Mutations in an antibody Fv designed against TabA

The target was the biofilm protein TabA from Martelella: MITGHLDCLQRAGNEFPDAVFSVLDALAVMDFHDIEDGEIALAGHGLTARLFSLQTHPREAGKAESHLENIDIHLVVSGAEKIVQAPLTDAVDATRQGQHENDNLFYDLPAEPVTAVTLKPGDFAVLFPWDLHAPGCSVPGEDSVRKVVVKLPLASLKAG

The starting Fv had these heavy and light chains: VH: EVQLVESGGGLVQPGGSLKLSCAASGFSIRNSFIHWVRQASGKGLEWVGRIRPEYVNYATAYAASMRGRLTISRDDSKNTAFLQMNSLKSDDTAMYYCVITGFIKGYQWGQGTLVTVSS VL: DIVMTQSPLSLSVTPGEPASISCRSSQSLVDKNGDNYLEWYLQKPGQSPQPLIYLDSYRFSGVPDRFSGSGSGTDFTLKIIRVEAEDAGTYYCMQSRQAPRTFGQGTRLEIK

Computed backbone of the complex, before any changes:
Amino acid sequence: MITGHLDCLQRAGNEFPDAVFSVLDALAVMDFHDIEDGEIALAGHGLTARLFSLQTHPREAGKAESHLENIDIHLVVSGAEKIVQAPLTDAVDATRQGQHENDNLFYDLPAEPVTAVTLKPGDFAVLFPWDLHAPGCSVPGEDSVRKVVVKLPLASLKAG
Amino acid sequence: EVQLVESGGGLVQPGGSLKLSCAASGFSIRNSFIHWVRQASGKGLEWVGRIRPEYVNYATAYAASMRGRLTISRDDSKNTAFLQMNSLKSDDTAMYYCVITGFIKGYQWGQGTLVTVSS
Amino acid sequence: DIVMTQSPLSLSVTPGEPASISCRSSQSLVDKNGDNYLEWYLQKPGQSPQPLIYLDSYRFSGVPDRFSGSGSGTDFTLKIIRVEAEDAGTYYCMQSRQAPRTFGQGTRLEIK
Repeated sequence: MITGHLDCLQRAGNEFPDAVFSVLDALAVMDFHDIEDGEIALAGHGLTARLFSLQTHPREAGKAESHLENIDIHLVVSGAEKIVQAPLTDAVDATRQGQHENDNLFYDLPAEPVTAVTLKPGDFAVLFPWDLHAPGCSVPGEDSVRKVVVKLPLASLKAG
Repeated sequence: EVQLVESGGGLVQPGGSLKLSCAASGFSIRNSFIHWVRQASGKGLEWVGRIRPEYVNYATAYAASMRGRLTISRDDSKNTAFLQMNSLKSDDTAMYYCVITGFIKGYQWGQGTLVTVSS
Repeated sequence: DIVMTQSPLSLSVTPGEPASISCRSSQSLVDKNGDNYLEWYLQKPGQSPQPLIYLDSYRFSGVPDRFSGSGSGTDFTLKIIRVEAEDAGTYYCMQSRQAPRTFGQGTRLEIK
């Protein structure tokens, strides 16, 4: 998992895969406040961003997910959320529920160890296939979040 | 470094036309919202119009006072936006600013270009 | 069009003292998500405007924390906790809720 703020992107050295940095750089200059929620084509070829709002929920009500073929890039536009993350170890993978649906795999969120990150406007999280995550968790004093999610194909990270 | 440079201002007679340019450097405007804002000498700021990027179909909007007299366009391959002004009036005399808006990094103002409409 | 009304139109402040500028909109600037689409700008003498605040209360990067925005719906306030000499200029509020975007008439801040 990579976390940060769009303001700090210029200080990043080689920590980001080029495809991830390209998406974050494009998101940094988009005016989300002048557009409706929905699907947005990114300047990056073949990628779409999903801009949407949701009511946040207690961590206990959330479901944990992962993706086999895609990297999730989450960006908070307004409001706030917590994303709970855990490594997708063999023990956690054994808790998988149901069948793969649209590159989504669902799990019971492990009790420990977990990481929780609070995202506020301009904060992002990059979630790889091995990052089990439960997004949309509530932050004290915040009921909702407006966010962008980009599904970046893992294949786009092939060694350059 | 990020810069916006307006050009194409000058003296024009009433009823005339001008095309202003806004050239960006240090970043690509491809995903940026581009606005024009004007300020008459000693007066406040007035939004003139904007053009959206390709991902929202280059949609334009204009201030009511300017509708029918203005065309905002862009050439993303040249990293440049344009404001075509027609049927100019003396009260269009102002400094014209190019403005890029965005979530975090898009808020940049140029230095402006002066348009003077006088007989 | 949404009309933006600022008050006062001019104020003079001793360095180190607070300043407060009000902005009122003719229509609510809140959207369905509770976001207030109000921005604040500073235009220093001889310069183009610079952004201070977006969505009523969020400072742009590099803006000192002595600047704060507050309010909701139709009534908004920009506060400067301790005014500095570099804060001199004209302050504008602007609504970004709908096109056409509209500015307040400006508030000139002078330093005594």

The site centred on the TabA loop from Met30 to Ile35, whose Asp31 and Asp34 paired with antibody arginines. Beside it, CDR-H3 lay against a largely hydrophobic patch that included Leu6, Phe32, Leu75 and Val77. Numbering is sequential along each chain; antibody residues are marked heavy or light, and all others belong to TabA. The structures and effects described here come from a prediction model rather than measurement, and real binding may differ.

1. Heavy Arg52 to Phe replaced a CDR-H2 residue that formed a salt bridge with Asp34 and hydrogen-bonded to its backbone. The result was a large predicted loss. The antibody could no longer be placed reliably on the target, probably because a phenyl ring offers this acidic loop neither charge nor a hydrogen-bond donor.

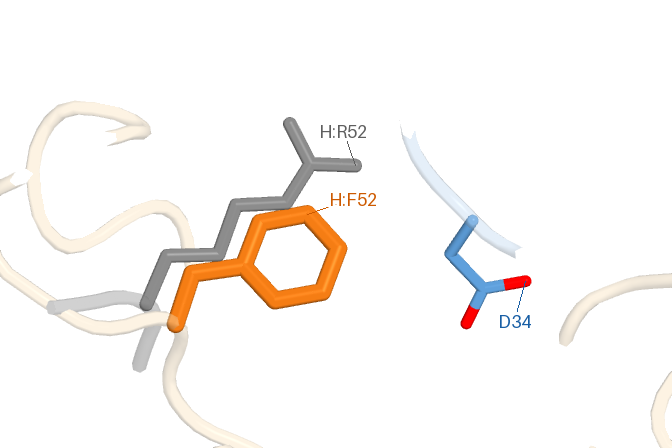
Heavy Arg52 to Phe beside Asp34, with the old side chain gray, the new one orange and the target blue. Each close-up shows one of several predicted models, with close polar atoms joined by dashes; a bond that most other predictions lack is treated as absent in the text.

2. Heavy Val56 to Ile enlarged a CDR-H2 side chain that only grazed Ile35. Predicted affinity was essentially unchanged, and the starting design remained the reference. The isoleucine did rest against Ile35, but that extra contact apparently counted for little.

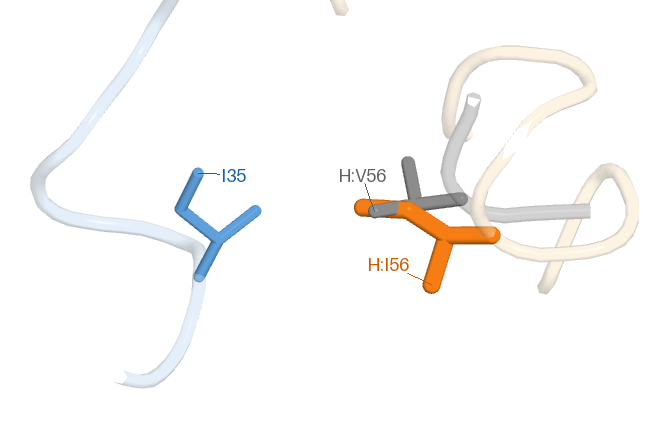
Heavy Val56 to Ile, shown with Ile35.

3. Heavy Phe33 to Ile removed a CDR-H1 ring lying across Asp31, Asp34 and Ile35. The prediction was neutral, and the mutation was not kept. Isoleucine still reached both aspartates, while heavy Tyr55 picked up Ile35 and heavy Asn31 hydrogen-bonded to the Ala43 backbone, perhaps compensating for the ring.

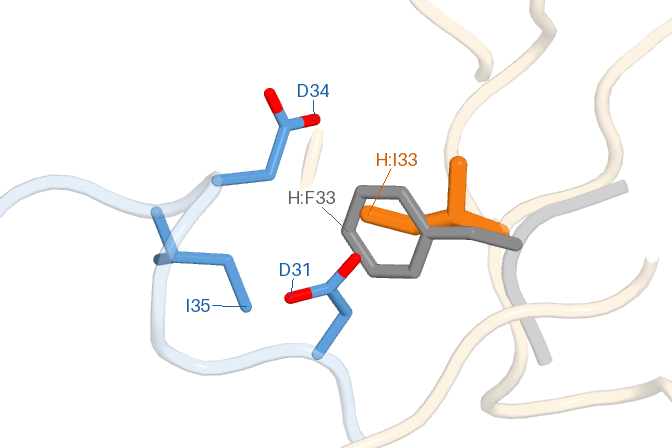
Heavy Phe33 to Ile against Asp31, Asp34 and Ile35.

4. Heavy Asn31 to Leu changed a polar CDR-H1 residue that touched Met30. This was expected to enhance affinity, and the mutant became the reference. Leucine contacted Ala26 and Val29 as well as Met30. A nonpolar side chain likely suited this hydrophobic helix end well enough to outweigh losing the salt bridge from light Arg101 to Asp31.

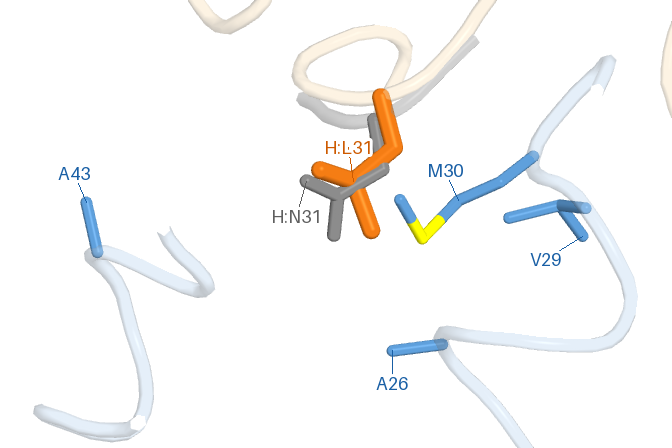
Heavy Asn31 to Leu among Ala26, Val29, Met30 and Ala43.

5. Heavy Phe103 to Trp enlarged the CDR-H3 ring seated among Leu6, Phe32, His33, Leu75, Val77, Pro121 and Gly122, at a residue whose backbone bonded to that of Met30. Neither gain nor loss was predicted, so phenylalanine stayed. Tryptophan kept most of the packing and hydrogen-bonded to His33, but gave up Leu6 and the Met30 bond, while heavy Ile104 left His5. The exchanges seemed to balance.

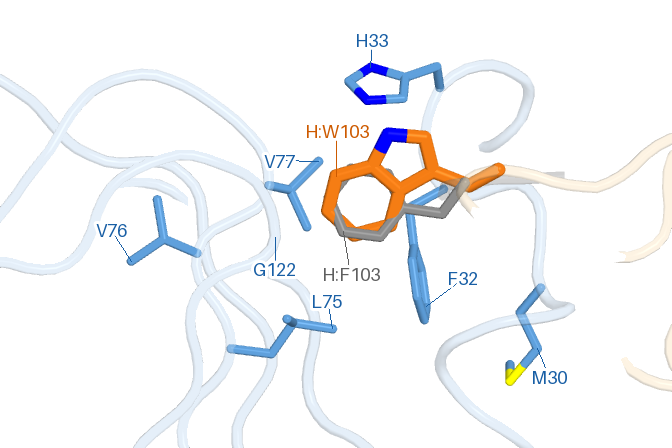
Heavy Phe103 to Trp with Met30, Phe32, His33, Leu75 and Val77.

6. Heavy Val56 to Ile, heavy Phe103 to Val and light Leu55 to Thr came together; the old residues touched Ile35, the hydrophobic patch and His33, respectively. The combination was expected to reduce affinity sharply, and it yielded no dependable binding geometry. Valine may have underfilled the patch, although no single mutation could be blamed.

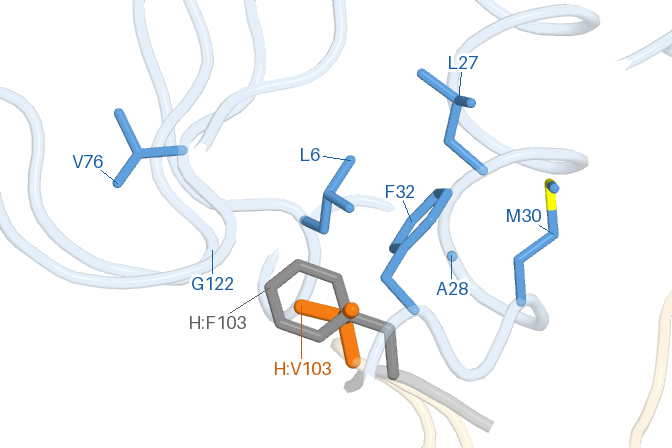
Heavy Phe103 to Val near Leu6, Met30, Phe32 and Val76.

7. Heavy Val56 to Ile returned alone, now on the reference carrying heavy Leu31, where the valine already sat against Ile35. This time it gave a predicted loss. Isoleucine kept that contact and light Arg101 regained Asp31, but heavy Leu31 lost Val29. The added bulk may have disturbed neighbouring packing in this background.

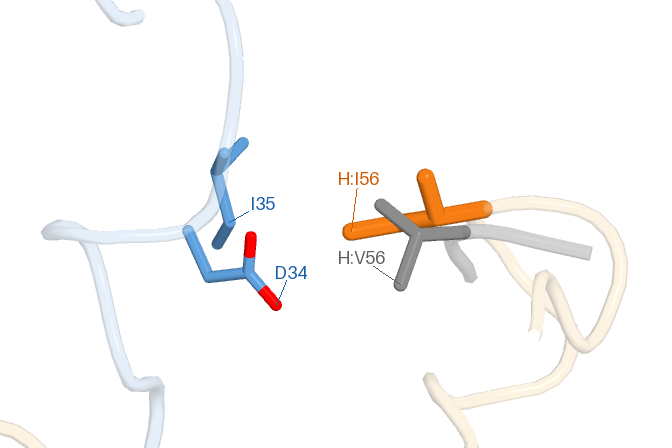
Heavy Val56 to Ile beside Asp34 and Ile35.

8. Heavy Phe103 to Tyr added a hydroxyl to the ring in the hydrophobic patch. A large predicted loss followed. Tyrosine retained most contacts and hydrogen-bonded to the backbones of Val76, Val77 and Gly122, though it left His33 and heavy Ile104 left His5. The contacts hardly explained so steep a drop; since tryptophan was tolerated, burying the hydroxyl seemed a likelier cost than size.

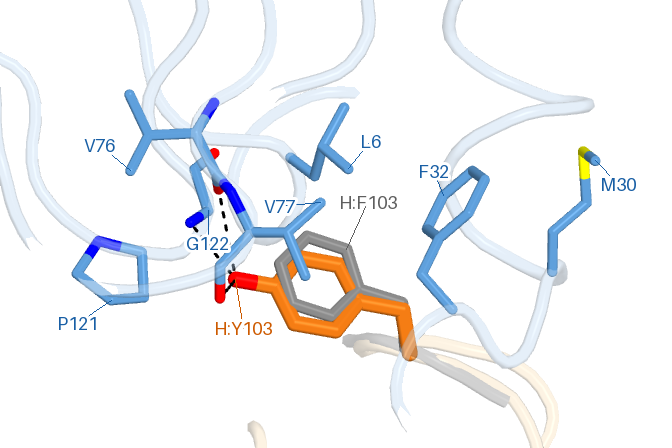
Heavy Phe103 to Tyr with Leu6, Phe32, Val76, Val77 and Gly122.

9. Heavy Lys105 to Met removed the charge from a CDR-H3 residue that leaned on Ala28 and shared a backbone hydrogen bond with it. The mutation was expected to reduce affinity. Methionine still touched Ala28 and light Arg101 recovered Asp31, but heavy positions 104 and 105 both lost their backbone bonds to Ala28, and heavy Ile104 lost His5. The loop had probably shifted against the helix.

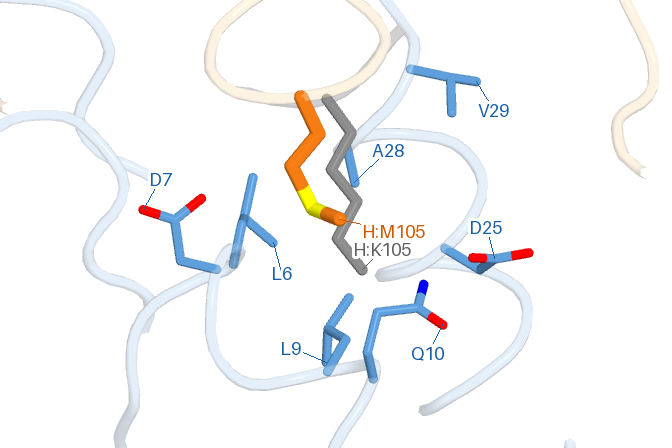
Heavy Lys105 to Met near Asp7, Asp25, Ala28 and Val29.

10. Heavy Thr101 to Val, light Asp35 to Ser and light Leu55 to Lys altered, in order, a hydrogen bond to Asp31, a hydrogen bond to Ser78 and packing against His33. The predicted loss was large, and the arrangement of the complex became uncertain. Valine lacks threonine's hydroxyl, serine has less reach than aspartate and lysine adds charge, so any of them could have contributed.

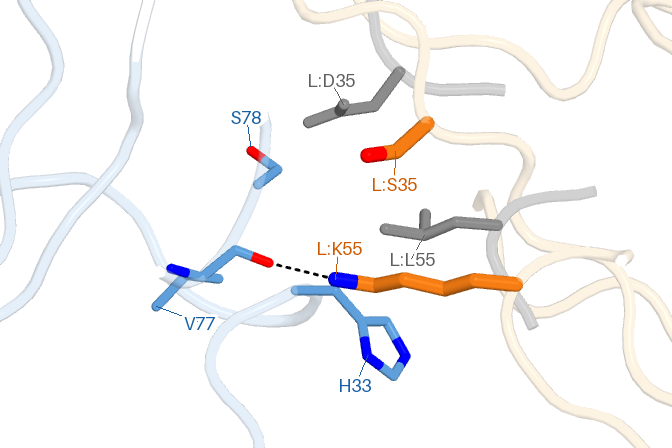
Light Asp35 to Ser and light Leu55 to Lys, with His33, Val77 and Ser78.

11. Light Tyr37 to His, light Leu55 to Phe and light Ser61 to Gly changed residues flanking His33, where the tyrosine also bonded to the backbone, and a serine bonded to Asp7. Expected affinity held level, and the reference stood. Both new rings touched His33, while glycine let go of Asp7. Added light-chain contacts at Ser78 may have offset this and the loss of light Tyr58 from Pro121 and light Arg101 from Asp34.

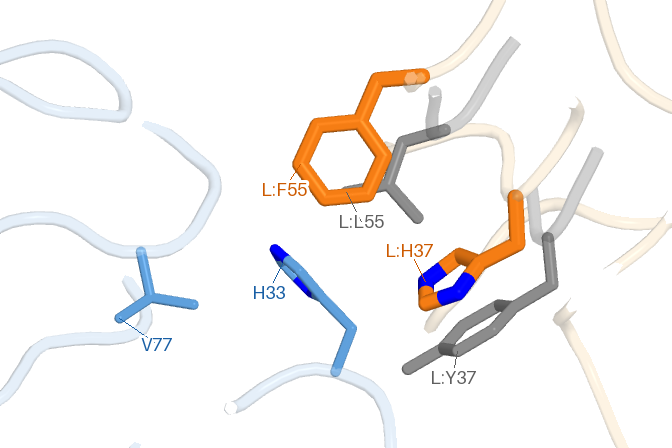
Light Leu55 to Phe and light Tyr37 to His, with His33 and Val77.

12. Heavy Phe33 to Ser put a small polar residue in place of the ring covering Asp31, Asp34 and Ile35. No appreciable change was predicted, and it was not carried forward. Serine touched and hydrogen-bonded to Asp31, and heavy Tyr55 bonded to the Asp31 backbone, plausibly making up for the lost packing.

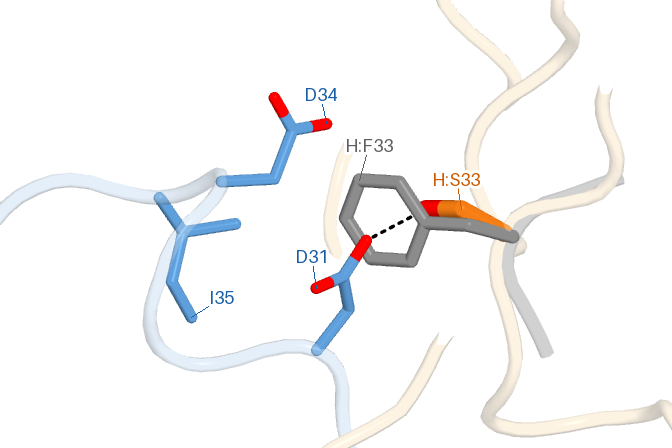
Heavy Phe33 to Ser beside Asp31, Asp34 and Ile35.

13. Light Ala99 to Leu enlarged a CDR-L3 residue with no consistent target contact. A predicted gain made this mutant the reference. Leucine did not engage TabA either, so the effect was presumably indirect. Heavy Arg52 gained a salt bridge to Glu36, heavy Phe103 a backbone bond to Ala28 and light Asn33 packing against Ser78, while light Leu55 lost His33 and light Arg101 lost Asp34.

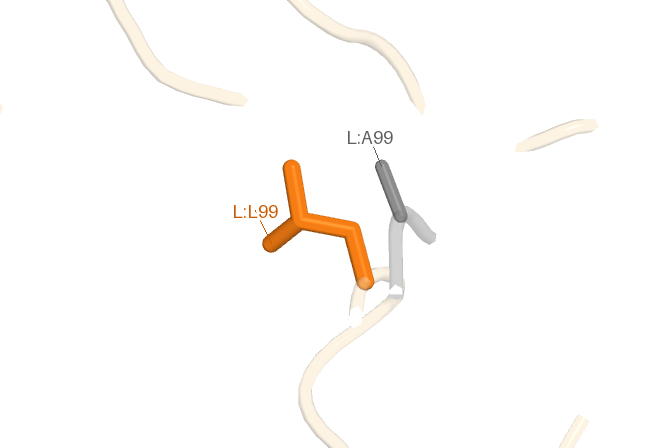
Light Ala99 to Leu, with no target residue near enough to draw.

14. Heavy Gly102 to Leu and heavy Gly106 to Trp were combined with light Asn33 to Tyr. Both glycines brushed Val29, the first also Met30 and Asp31; the asparagine hydrogen-bonded to Ser78 and Ser144 and touched Val145. This mutant was expected to reduce affinity greatly. No trustworthy docking emerged, perhaps because the bulky replacements lacked room or distorted CDR-H3, but their effects could not be separated.

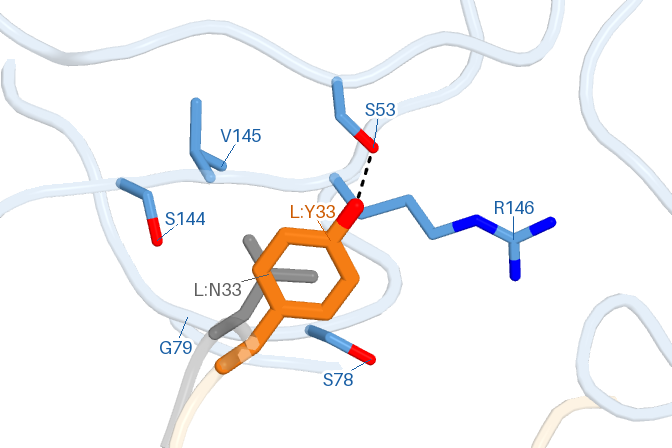
Light Asn33 to Tyr among Ser53, Ser78, Ser144, Val145 and Arg146.

15. Heavy Ser32 to Arg, heavy Ile104 to Val and light Asn33 to Ala were made together. The serine had no lasting contact, the isoleucine touched His5, Leu6, Asp7 and Gly122, and the asparagine bonded to Ser78 and Ser144. The outcome was a predicted gain, and all three entered the reference. Arginine reached Val29, valine lost Gly122 but kept its backbone bond to Ala28, and alanine fitted against Ser78, Val145 and Arg146. The new packing may have outweighed the lost hydrogen bonds, which included heavy Phe103 to Ala28 and light Arg101 to His33, but the credit belonged to the set.

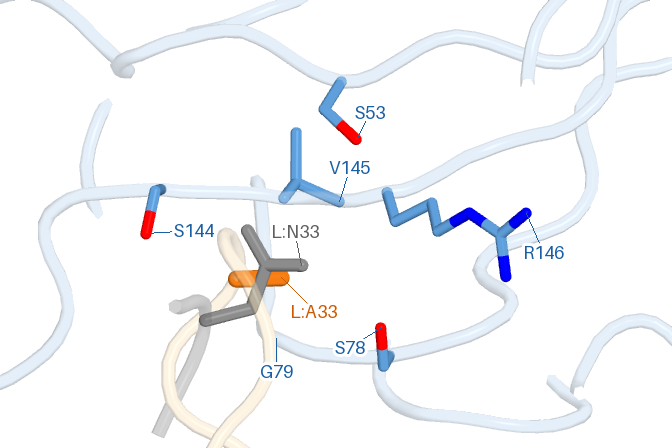
Light Asn33 to Ala among Ser53, Ser78, Ser144, Val145 and Arg146.

16. Heavy Phe33 to Asn replaced a ring that now spanned Met30, Asp31, Asp34 and Ile35. It produced a large predicted loss. Asparagine touched Asp31 and hydrogen-bonded to Asp34, while light Ser96 lost its bond to His33. Because isoleucine and serine had been tolerated, removing the ring was not explanation enough; either the amide fitted poorly or this later reference relied more on phenylalanine.

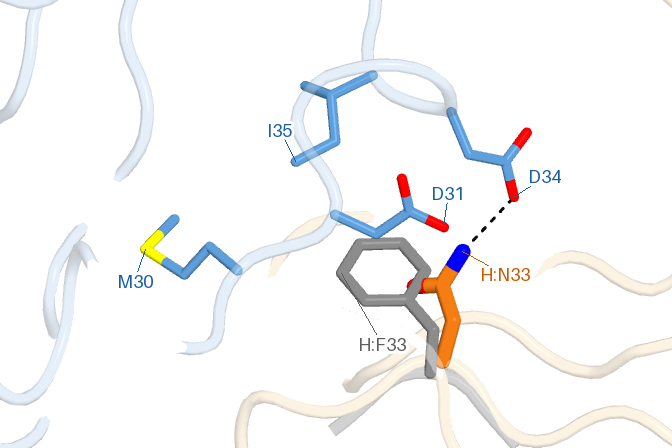
Heavy Phe33 to Asn with Met30, Asp31, Asp34 and Ile35.

17. Heavy Phe103 to Leu substituted an aliphatic side chain for the ring contacting Leu6, Phe32, Leu75, Val77, Pro121 and Gly122. Affinity was expected to fall. Of that packing, leucine kept only Leu75 and Val77, and light Ser61 lost Asp7. A backbone bond to Met30 and gains elsewhere, including a salt bridge from light Lys32 to Asp37, apparently could not compensate for an underfilled patch.

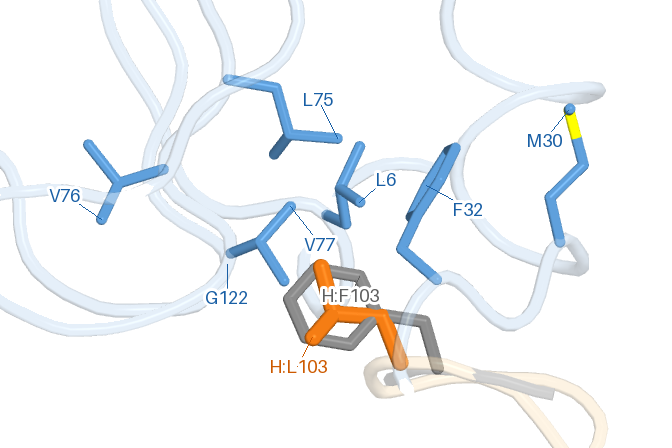
Heavy Phe103 to Leu with Leu6, Met30, Phe32, Leu75 and Val77.

The best design was mutant 15, a large predicted gain over the start with a confidently modelled interface. It carried heavy Asn31 to Leu, heavy Ser32 to Arg, heavy Ile104 to Val, light Asn33 to Ala and light Ala99 to Leu.

Its sequence was: VH: EVQLVESGGGLVQPGGSLKLSCAASGFSIRLRFIHWVRQASGKGLEWVGRIRPEYVNYATAYAASMRGRLTISRDDSKNTAFLQMNSLKSDDTAMYYCVITGFVKGYQWGQGTLVTVSS VL: DIVMTQSPLSLSVTPGEPASISCRSSQSLVDKAGDNYLEWYLQKPGQSPQPLIYLDSYRFSGVPDRFSGSGSGTDFTLKIIRVEAEDAGTYYCMQSRQLPRTFGQGTRLEIK

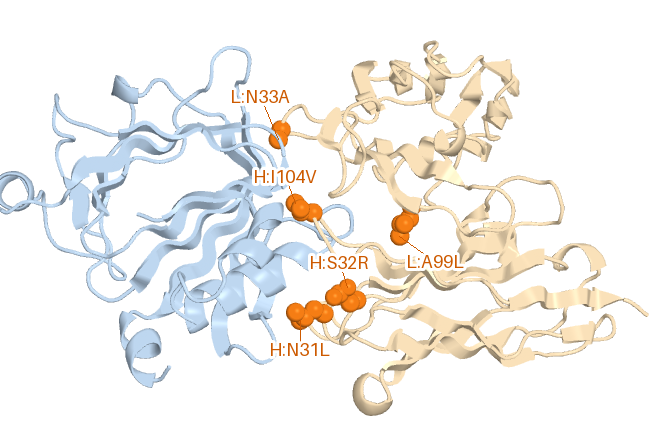
The final complex, with TabA pale blue, the antibody pale orange and side chains differing from the start as orange spheres.

The predictions favored a binder that met TabA's acidic loop with positive charge and hydrogen-bond donors: heavy Arg50 and heavy Arg52 at Asp34, the latter also at Glu36, and heavy Thr101 and light Arg101 at Asp31. The hydrophobic surfaces suited leucine at heavy 31 and phenylalanine or tryptophan at heavy 103, with the backbones of heavy Val104 and heavy Lys105 held against Ala28. Leucine at light 99 seemed to help indirectly, whereas heavy Arg32, heavy Val104 and light Ala33 were supported only as a group.

The predictions argued against phenylalanine at heavy 52, tyrosine or leucine at heavy 103 and methionine at heavy 105. In later backgrounds they also disfavored asparagine at heavy 33 and isoleucine at heavy 56. Keeping the CDR-H3 glycines looked prudent as well, although that evidence came only from a combined mutant.